The target was the dinitrogenase iron-molybdenum cofactor biosynthesis domain-containing protein.

Target sequence: MKIACVVDEENVLAPLQFGSTIFLIDSETKQIEEYENPGFGSMHGGREMAMAAILSLKPDIFIVTPNSLCPGSYSMSLGNVKYAVMDEVNISDVIKNIDKIEKSAVSELEPIMYRE

Starting antibody Fv, numbered sequentially along each chain: VH: EVQLVESGGGLVQPGGSLRLSCAASGFKFIVRTMNWVRQAPGKGLEWVGEIKGELQDYTTHYAESVKGRFTISRDDSKNSLYLQMNSLKTEDTAVYYCARLPSGTVIVHRRSGDDSPWGQGTTVTVSS VL: DIVMTQTPLSLSVTPGQPASISCKSSQSLLASDGKTLLNWVLQKPGQSPQRLIYEASNRYSGVPDRFSGSGSGTDFTLKISRVEAEDVGVYYCMQDLSPPTFGQGTKLEIK

All structures and binding effects described here were predicted by computation, and none was measured.

## Design 1: positions 107 and 109

Asparagine went in place of heavy-chain Ile107 and leucine in place of His109. Both old residues had made backbone hydrogen bonds to a target strand, and the histidine had also bonded to target Glu33 and Tyr35. Predicted binding was on par with the parent, the starting design, which was kept. Neither new residue held a steady contact, so the contacts did not explain this tolerance.

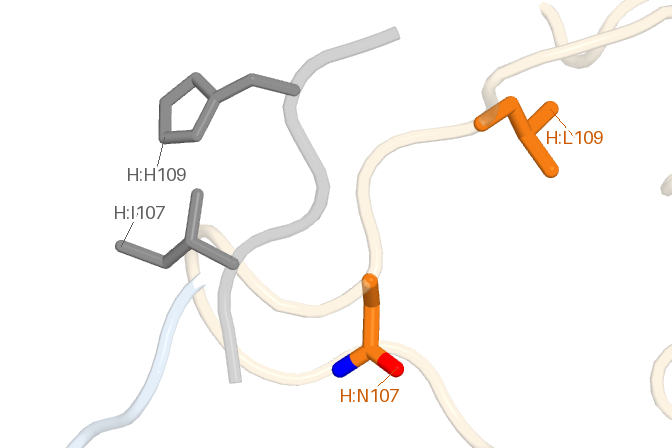
Heavy-chain Asn107 and Leu109, with the old binder overlaid on the new pose: old side chains gray, new ones orange, and target residues, elsewhere blue, too distant to draw. In every panel, a dashed line is a polar contact in that particular model; the text follows the consensus of the predictions, so the two can differ.

## Design 2: positions 56 and 106

Tryptophan went in place of both heavy-chain Gln56, which had hydrogen-bonded to the target's Lys30 backbone, and Val106, which had touched target Ile32. Computed binding was far weaker than the parent's. No reliable pose emerged, perhaps because one or both bulky rings could not fit.

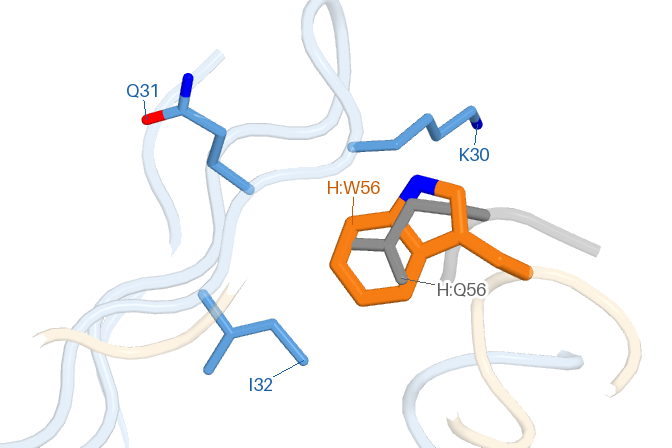
Tryptophan in place of heavy-chain Gln56, with target Lys30, Gln31 and Ile32.

## Design 3: positions 30 and 31

Phenylalanine went in place of heavy-chain Ile30 and aspartate in place of Val31. The isoleucine had rested on target Ile91, the valine on target Phe23 and Ile32. The prediction flagged a large affinity loss. The antibody could not be placed with confidence; burying a charge against hydrophobic residues was one plausible cause.

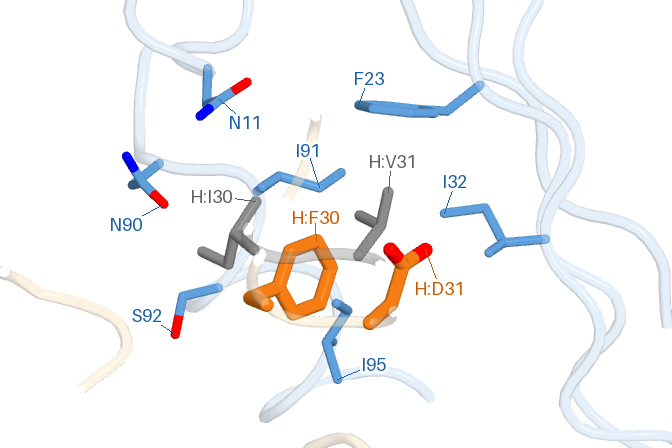
Heavy-chain Phe30 and Asp31 overlaid on the parent's pose, with target Phe23, Ile32 and Ile91.

## Design 4: positions 54 and 108

This design had alanine in place of heavy-chain Glu54 and phenylalanine in place of Val108. The glutamate had gripped a target helix, hydrogen-bonding to Ser92, touching Ile95 and forming a salt bridge with Lys96; the valine had touched target Glu34. Modelled binding was impaired. Alanine kept only the Ile95 contact, phenylalanine grazed Glu34, and heavy-chain Arg110 lost its salt bridge to that residue. Either mutation could have contributed.

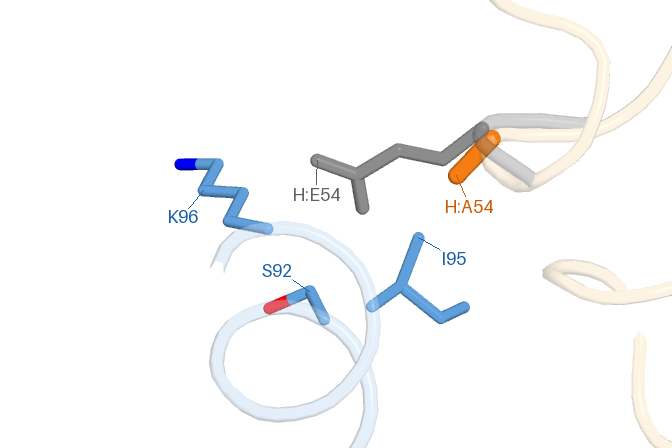
Alanine in place of heavy-chain Glu54, with target Ser92, Ile95 and Lys96.

## Design 5: position 107

Valine went in place of heavy-chain Ile107, which had lain against target Gln31 and Glu33. The design was predicted to bind about as well as the parent and was not carried forward. Valine kept the Glu33 contact and the backbone bonds to target Ile32 and Glu34, suggesting that the missing methyl group mattered little.

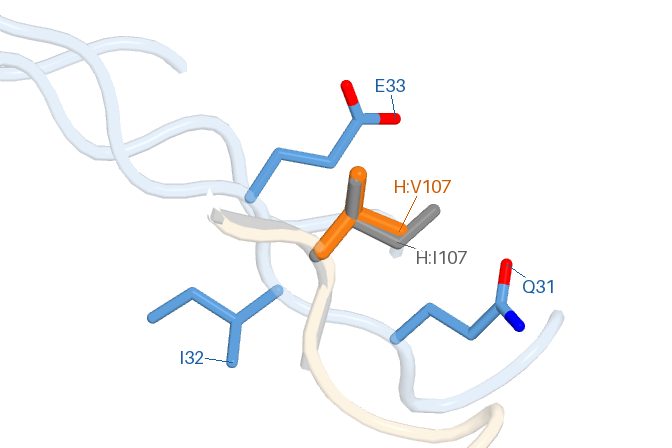
Valine in place of heavy-chain Ile107, with target Gln31, Ile32 and Glu33.

## Design 6: positions 55 and 105

Glutamine went in place of heavy-chain Leu55 and isoleucine in place of Thr105. The leucine had nestled among target Ile25, Lys30, Ile32 and Ile95, while the threonine's backbone had paired with that of Ile32. Binding was expected to be far looser than the parent's. No dependable pose was found, possibly because polar glutamine suited that largely hydrophobic patch poorly.

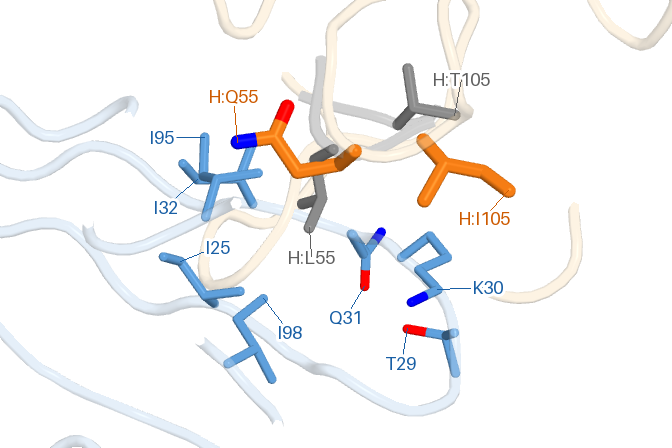
Heavy-chain Gln55 and Ile105 overlaid on the parent's pose, with target Ile25, Ile32 and Ile95.

## Design 7: positions 30 and 104

Serine stood in place of heavy-chain Ile30, the partner of target Ile91, and histidine in place of heavy-chain Gly104, whose backbone had bonded to target Gln31. Predicted binding was much weaker than the parent's. The complex was left uncertain. Lost hydrophobic contact may have mattered, though histidine's share was unknown.

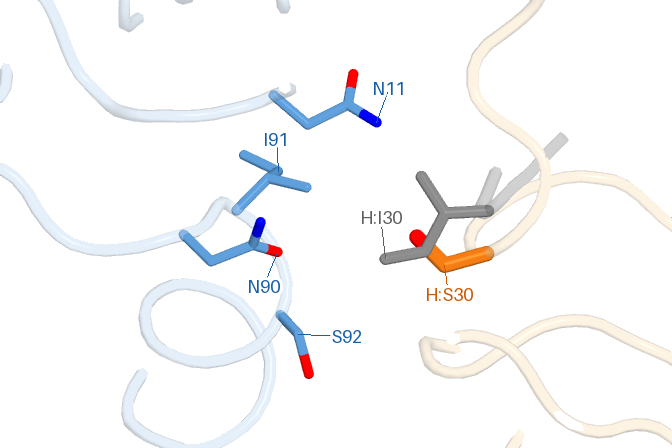
Heavy-chain Ser30 overlaid on the parent's pose, with target Asn11 and Ile91.

## Design 8: positions 56 and 108

Arginine went in place of heavy-chain Gln56 and lysine in place of Val108, which had contacted the target's Lys30 backbone and Glu34, respectively. The computation signalled a steep drop in affinity. With no trustworthy pose, there were no contacts to explain it.

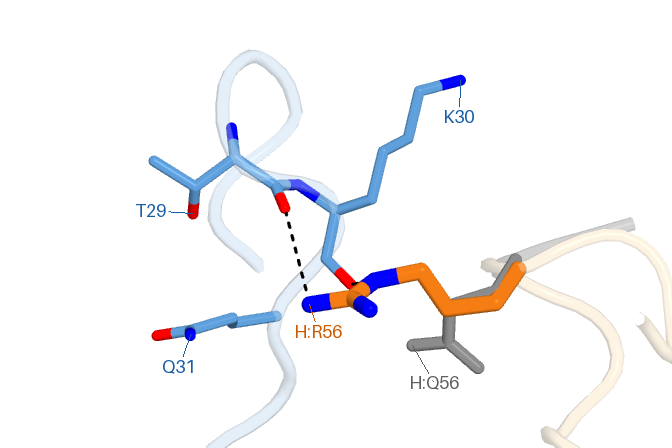
Arginine in place of heavy-chain Gln56, with target Thr29, Lys30 and Gln31.

## Design 9: positions 30 and 108

Serine in place of heavy-chain Ile30 was now paired with arginine in place of Val108, altering the residues that had met target Ile91 and Glu34. Modelled binding was severely impaired. No clear pose emerged. As in design 8, a positive charge near Glu34 apparently could not offset what the pair of mutations cost.

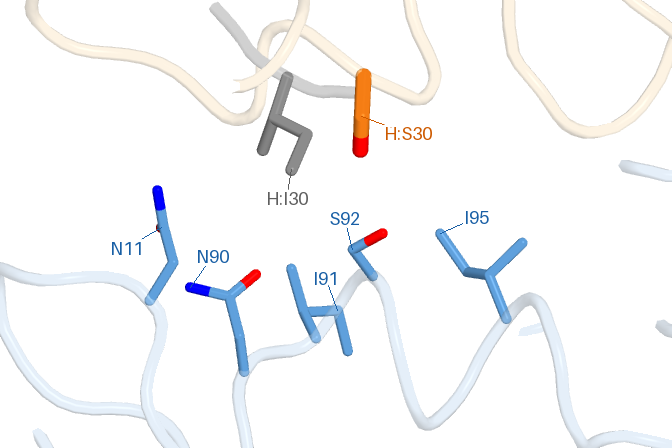
Heavy-chain Ser30 overlaid on the parent's pose, with target Asn90, Ile91 and Ile95.

## Design 10: position 54

Isoleucine went in place of heavy-chain Glu54, the polar partner of target Ser92 and Lys96. The design was predicted to bind the target worse. Isoleucine touched target Ser92 and Ile95 but made neither the hydrogen bond nor the salt bridge, and heavy-chain Leu55 lost contact with target Ile25 and Lys30. Packing alone seemed a poor substitute for the carboxylate.

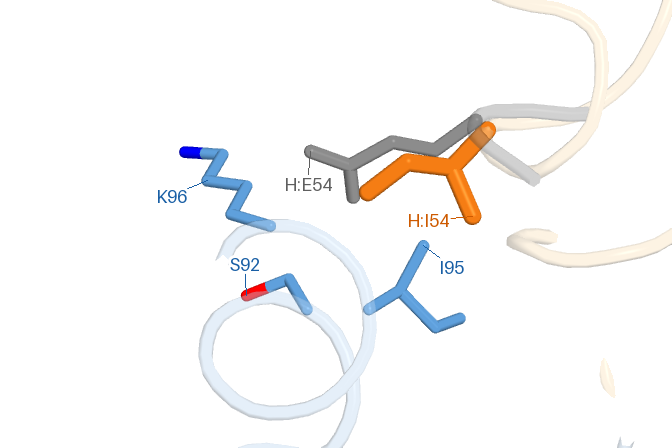
Isoleucine in place of heavy-chain Glu54, with target Ser92, Ile95 and Lys96.

## Design 11: positions 30 and 31

Valine went in place of heavy-chain Ile30 and leucine in place of Val31, which together had covered target Ile91, Phe23 and Ile32. Binding was expected to be far looser than the parent's. No convincing pose resulted. Both residues stayed hydrophobic, so size or branching probably mattered at one or both sites.

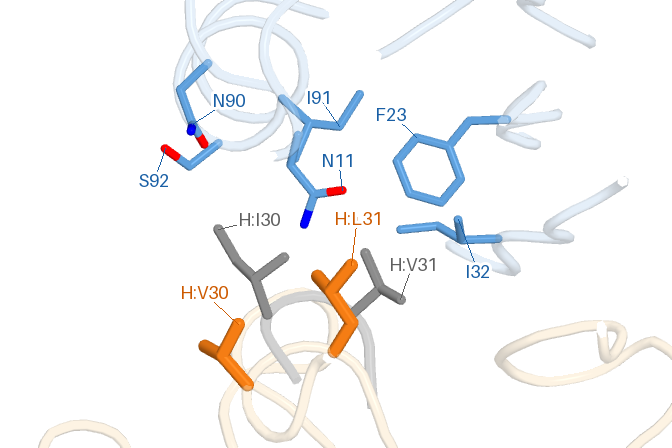
Heavy-chain Val30 and Leu31, with target Phe23, Ile32 and Ile91.

## Design 12: positions 28 and 32

Arginine went in place of heavy-chain Lys28 and histidine in place of Arg32. The lysine had hydrogen-bonded to target Asn11 and the Asp8 backbone and touched Thr21, Phe23 and Glu34; heavy-chain Arg32 had lacked a stable contact. Computed binding was stronger than the parent's, and this design became the parent.

Heavy-chain Arg28 kept both bonds, added others to target Ser20 and Thr21, and reached Glu9, while the histidine only brushed target Glu34. Arginine's broad, donor-rich guanidinium group was a plausible reason, although neither mutation was tested alone.

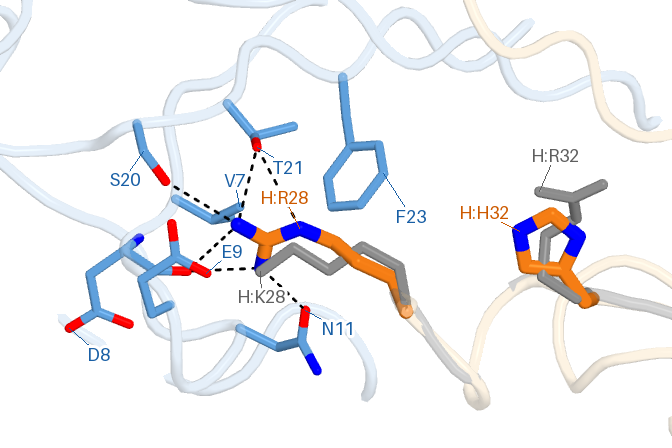
Heavy-chain Arg28 and His32, with target Asp8, Glu9, Asn11, Ser20 and Thr21.

## Design 13: position 31

Isoleucine went in place of heavy-chain Val31, which had sat against target Phe23 and Ile32. The prediction pointed to an affinity gain, and the mutation was carried forward. Isoleucine met the same partners, probably filling the space more fully while preserving valine's beta branching.

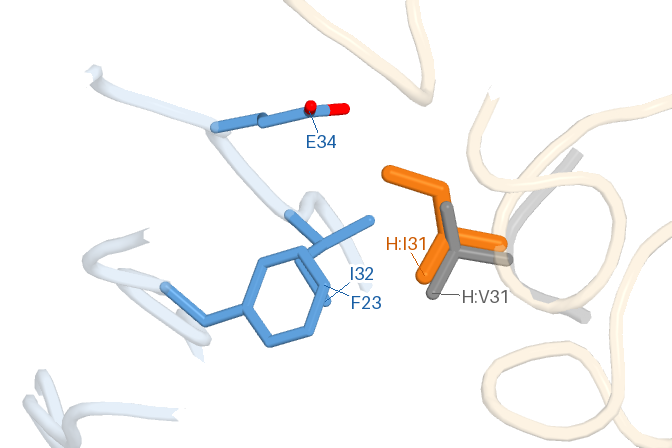
Isoleucine in place of heavy-chain Val31, with target Phe23, Ile32 and Glu34.

## Design 14: position 109

Valine went in place of heavy-chain His109, which had hydrogen-bonded to target Glu33 and Tyr35. Modelled binding was impaired, so the parent stayed. Valine still touched Tyr35 and paired with the target's Glu34 backbone, but both side-chain bonds were gone. That loss was at most a partial explanation, since design 1 had tolerated it in a different background.

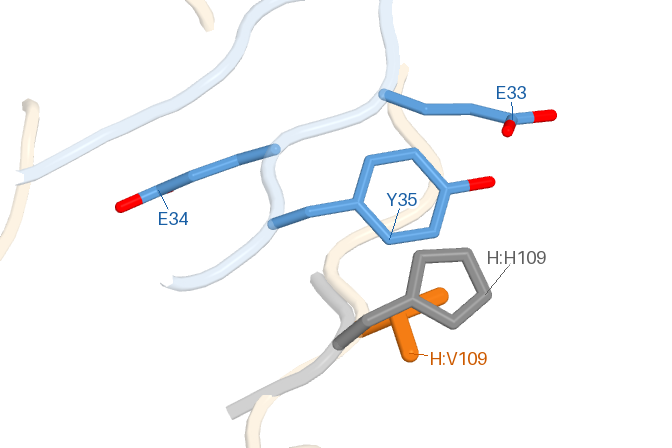
Valine in place of heavy-chain His109, with target Glu33, Glu34 and Tyr35.

## Design 15: positions 104 and 107

Arginine went in place of both heavy-chain Gly104 and Ile107, whose backbones had bonded to target Gln31, Ile32 and Glu34. The design was predicted to bind the target better and became the parent. Those bonds persisted, heavy-chain Arg111 gained a backbone hydrogen bond to target Glu36, and heavy-chain Val106 left target Ile32. Neither new arginine formed a salt bridge, but general attraction to this acidic strand may have helped.

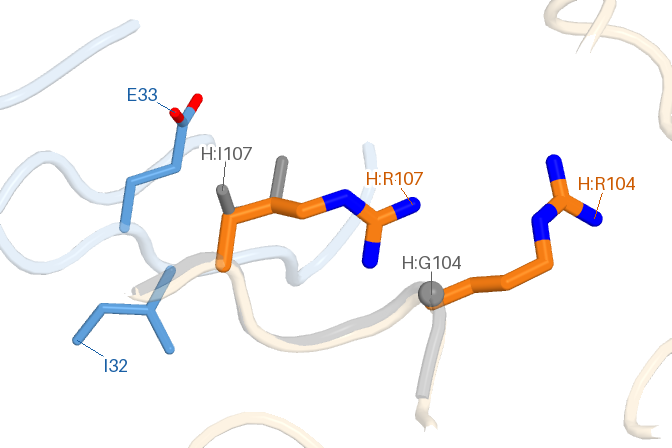
Heavy-chain Arg104 and Arg107, with target Ile32 and Glu33.

## Design 16: positions 30 and 55

Phenylalanine went in place of heavy-chain Ile30, which had touched target Ile91, and isoleucine in place of heavy-chain Leu55, which had touched target Ile25, Lys30, Gln31, Ile32 and Ile95. Binding was expected to be far looser than the parent's.

Phenylalanine additionally reached target Asn11, but isoleucine lost Gln31 and Ile32. Salt bridges from heavy-chain Arg28 to target Glu9 and from heavy-chain Glu54 to target Lys96 disappeared, although Arg28 gained one with target Glu34. The altered shapes may have displaced their neighbours.

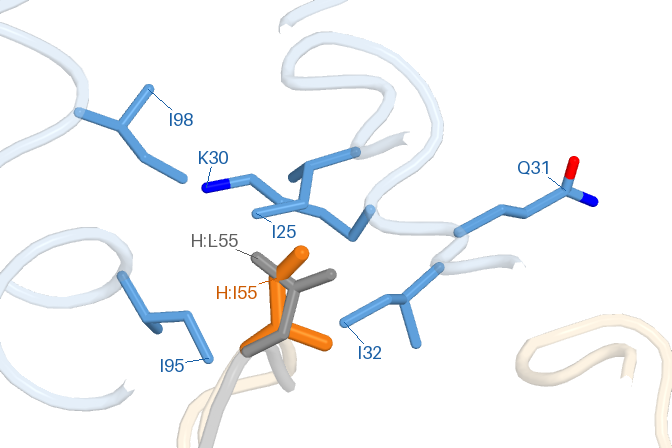
Isoleucine in place of heavy-chain Leu55, with target Ile25, Lys30, Ile32 and Ile95.

## What the predictions favored

Design 15 was the best overall, with far better predicted binding than the start. Its mutations gave heavy-chain Arg28, Ile31, His32, Arg104 and Arg107, while the light-chain sequence was unchanged.

Final sequence: VH: EVQLVESGGGLVQPGGSLRLSCAASGFRFIIHTMNWVRQAPGKGLEWVGEIKGELQDYTTHYAESVKGRFTISRDDSKNSLYLQMNSLKTEDTAVYYCARLPSRTVRVHRRSGDDSPWGQGTTVTVSS VL: DIVMTQTPLSLSVTPGQPASISCKSSQSLLASDGKTLLNWVLQKPGQSPQRLIYEASNRYSGVPDRFSGSGSGTDFTLKISRVEAEDVGVYYCMQDLSPPTFGQGTKLEIK

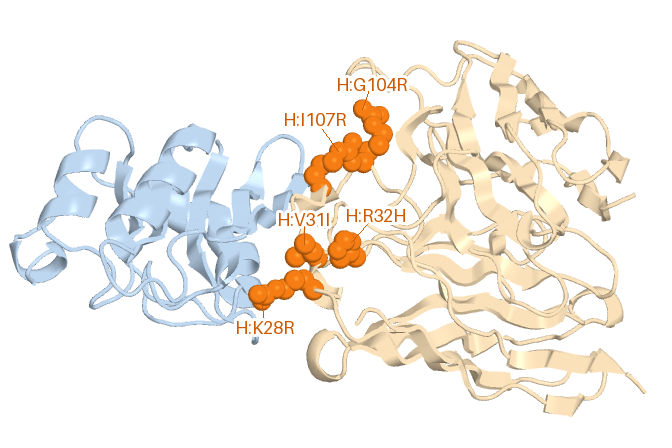
The final complex, with the target pale blue, the binder pale orange and side chains differing from the start as orange spheres.

The predictions favored closely fitted aliphatic side chains on the target's hydrophobic surface: isoleucine at heavy-chain 30 and 31, and leucine at 55. Around these they favored arginine at heavy-chain 28 for its hydrogen bonds, glutamate at 54 facing target Ser92 and Lys96, and retention of heavy-chain Gln56. Along the target strand from Gln31 to Glu36, they favored backbone pairing by an arginine-rich loop, with heavy-chain 107 tolerant of several side chains and histidine preferred to valine at 109.

They disfavored removing the carboxylate at heavy-chain 54. Designs with aspartate or leucine at heavy-chain 31, or any tested replacement at 30, 55, 56 or 108, also lost predicted affinity, though those warnings all came from paired mutations.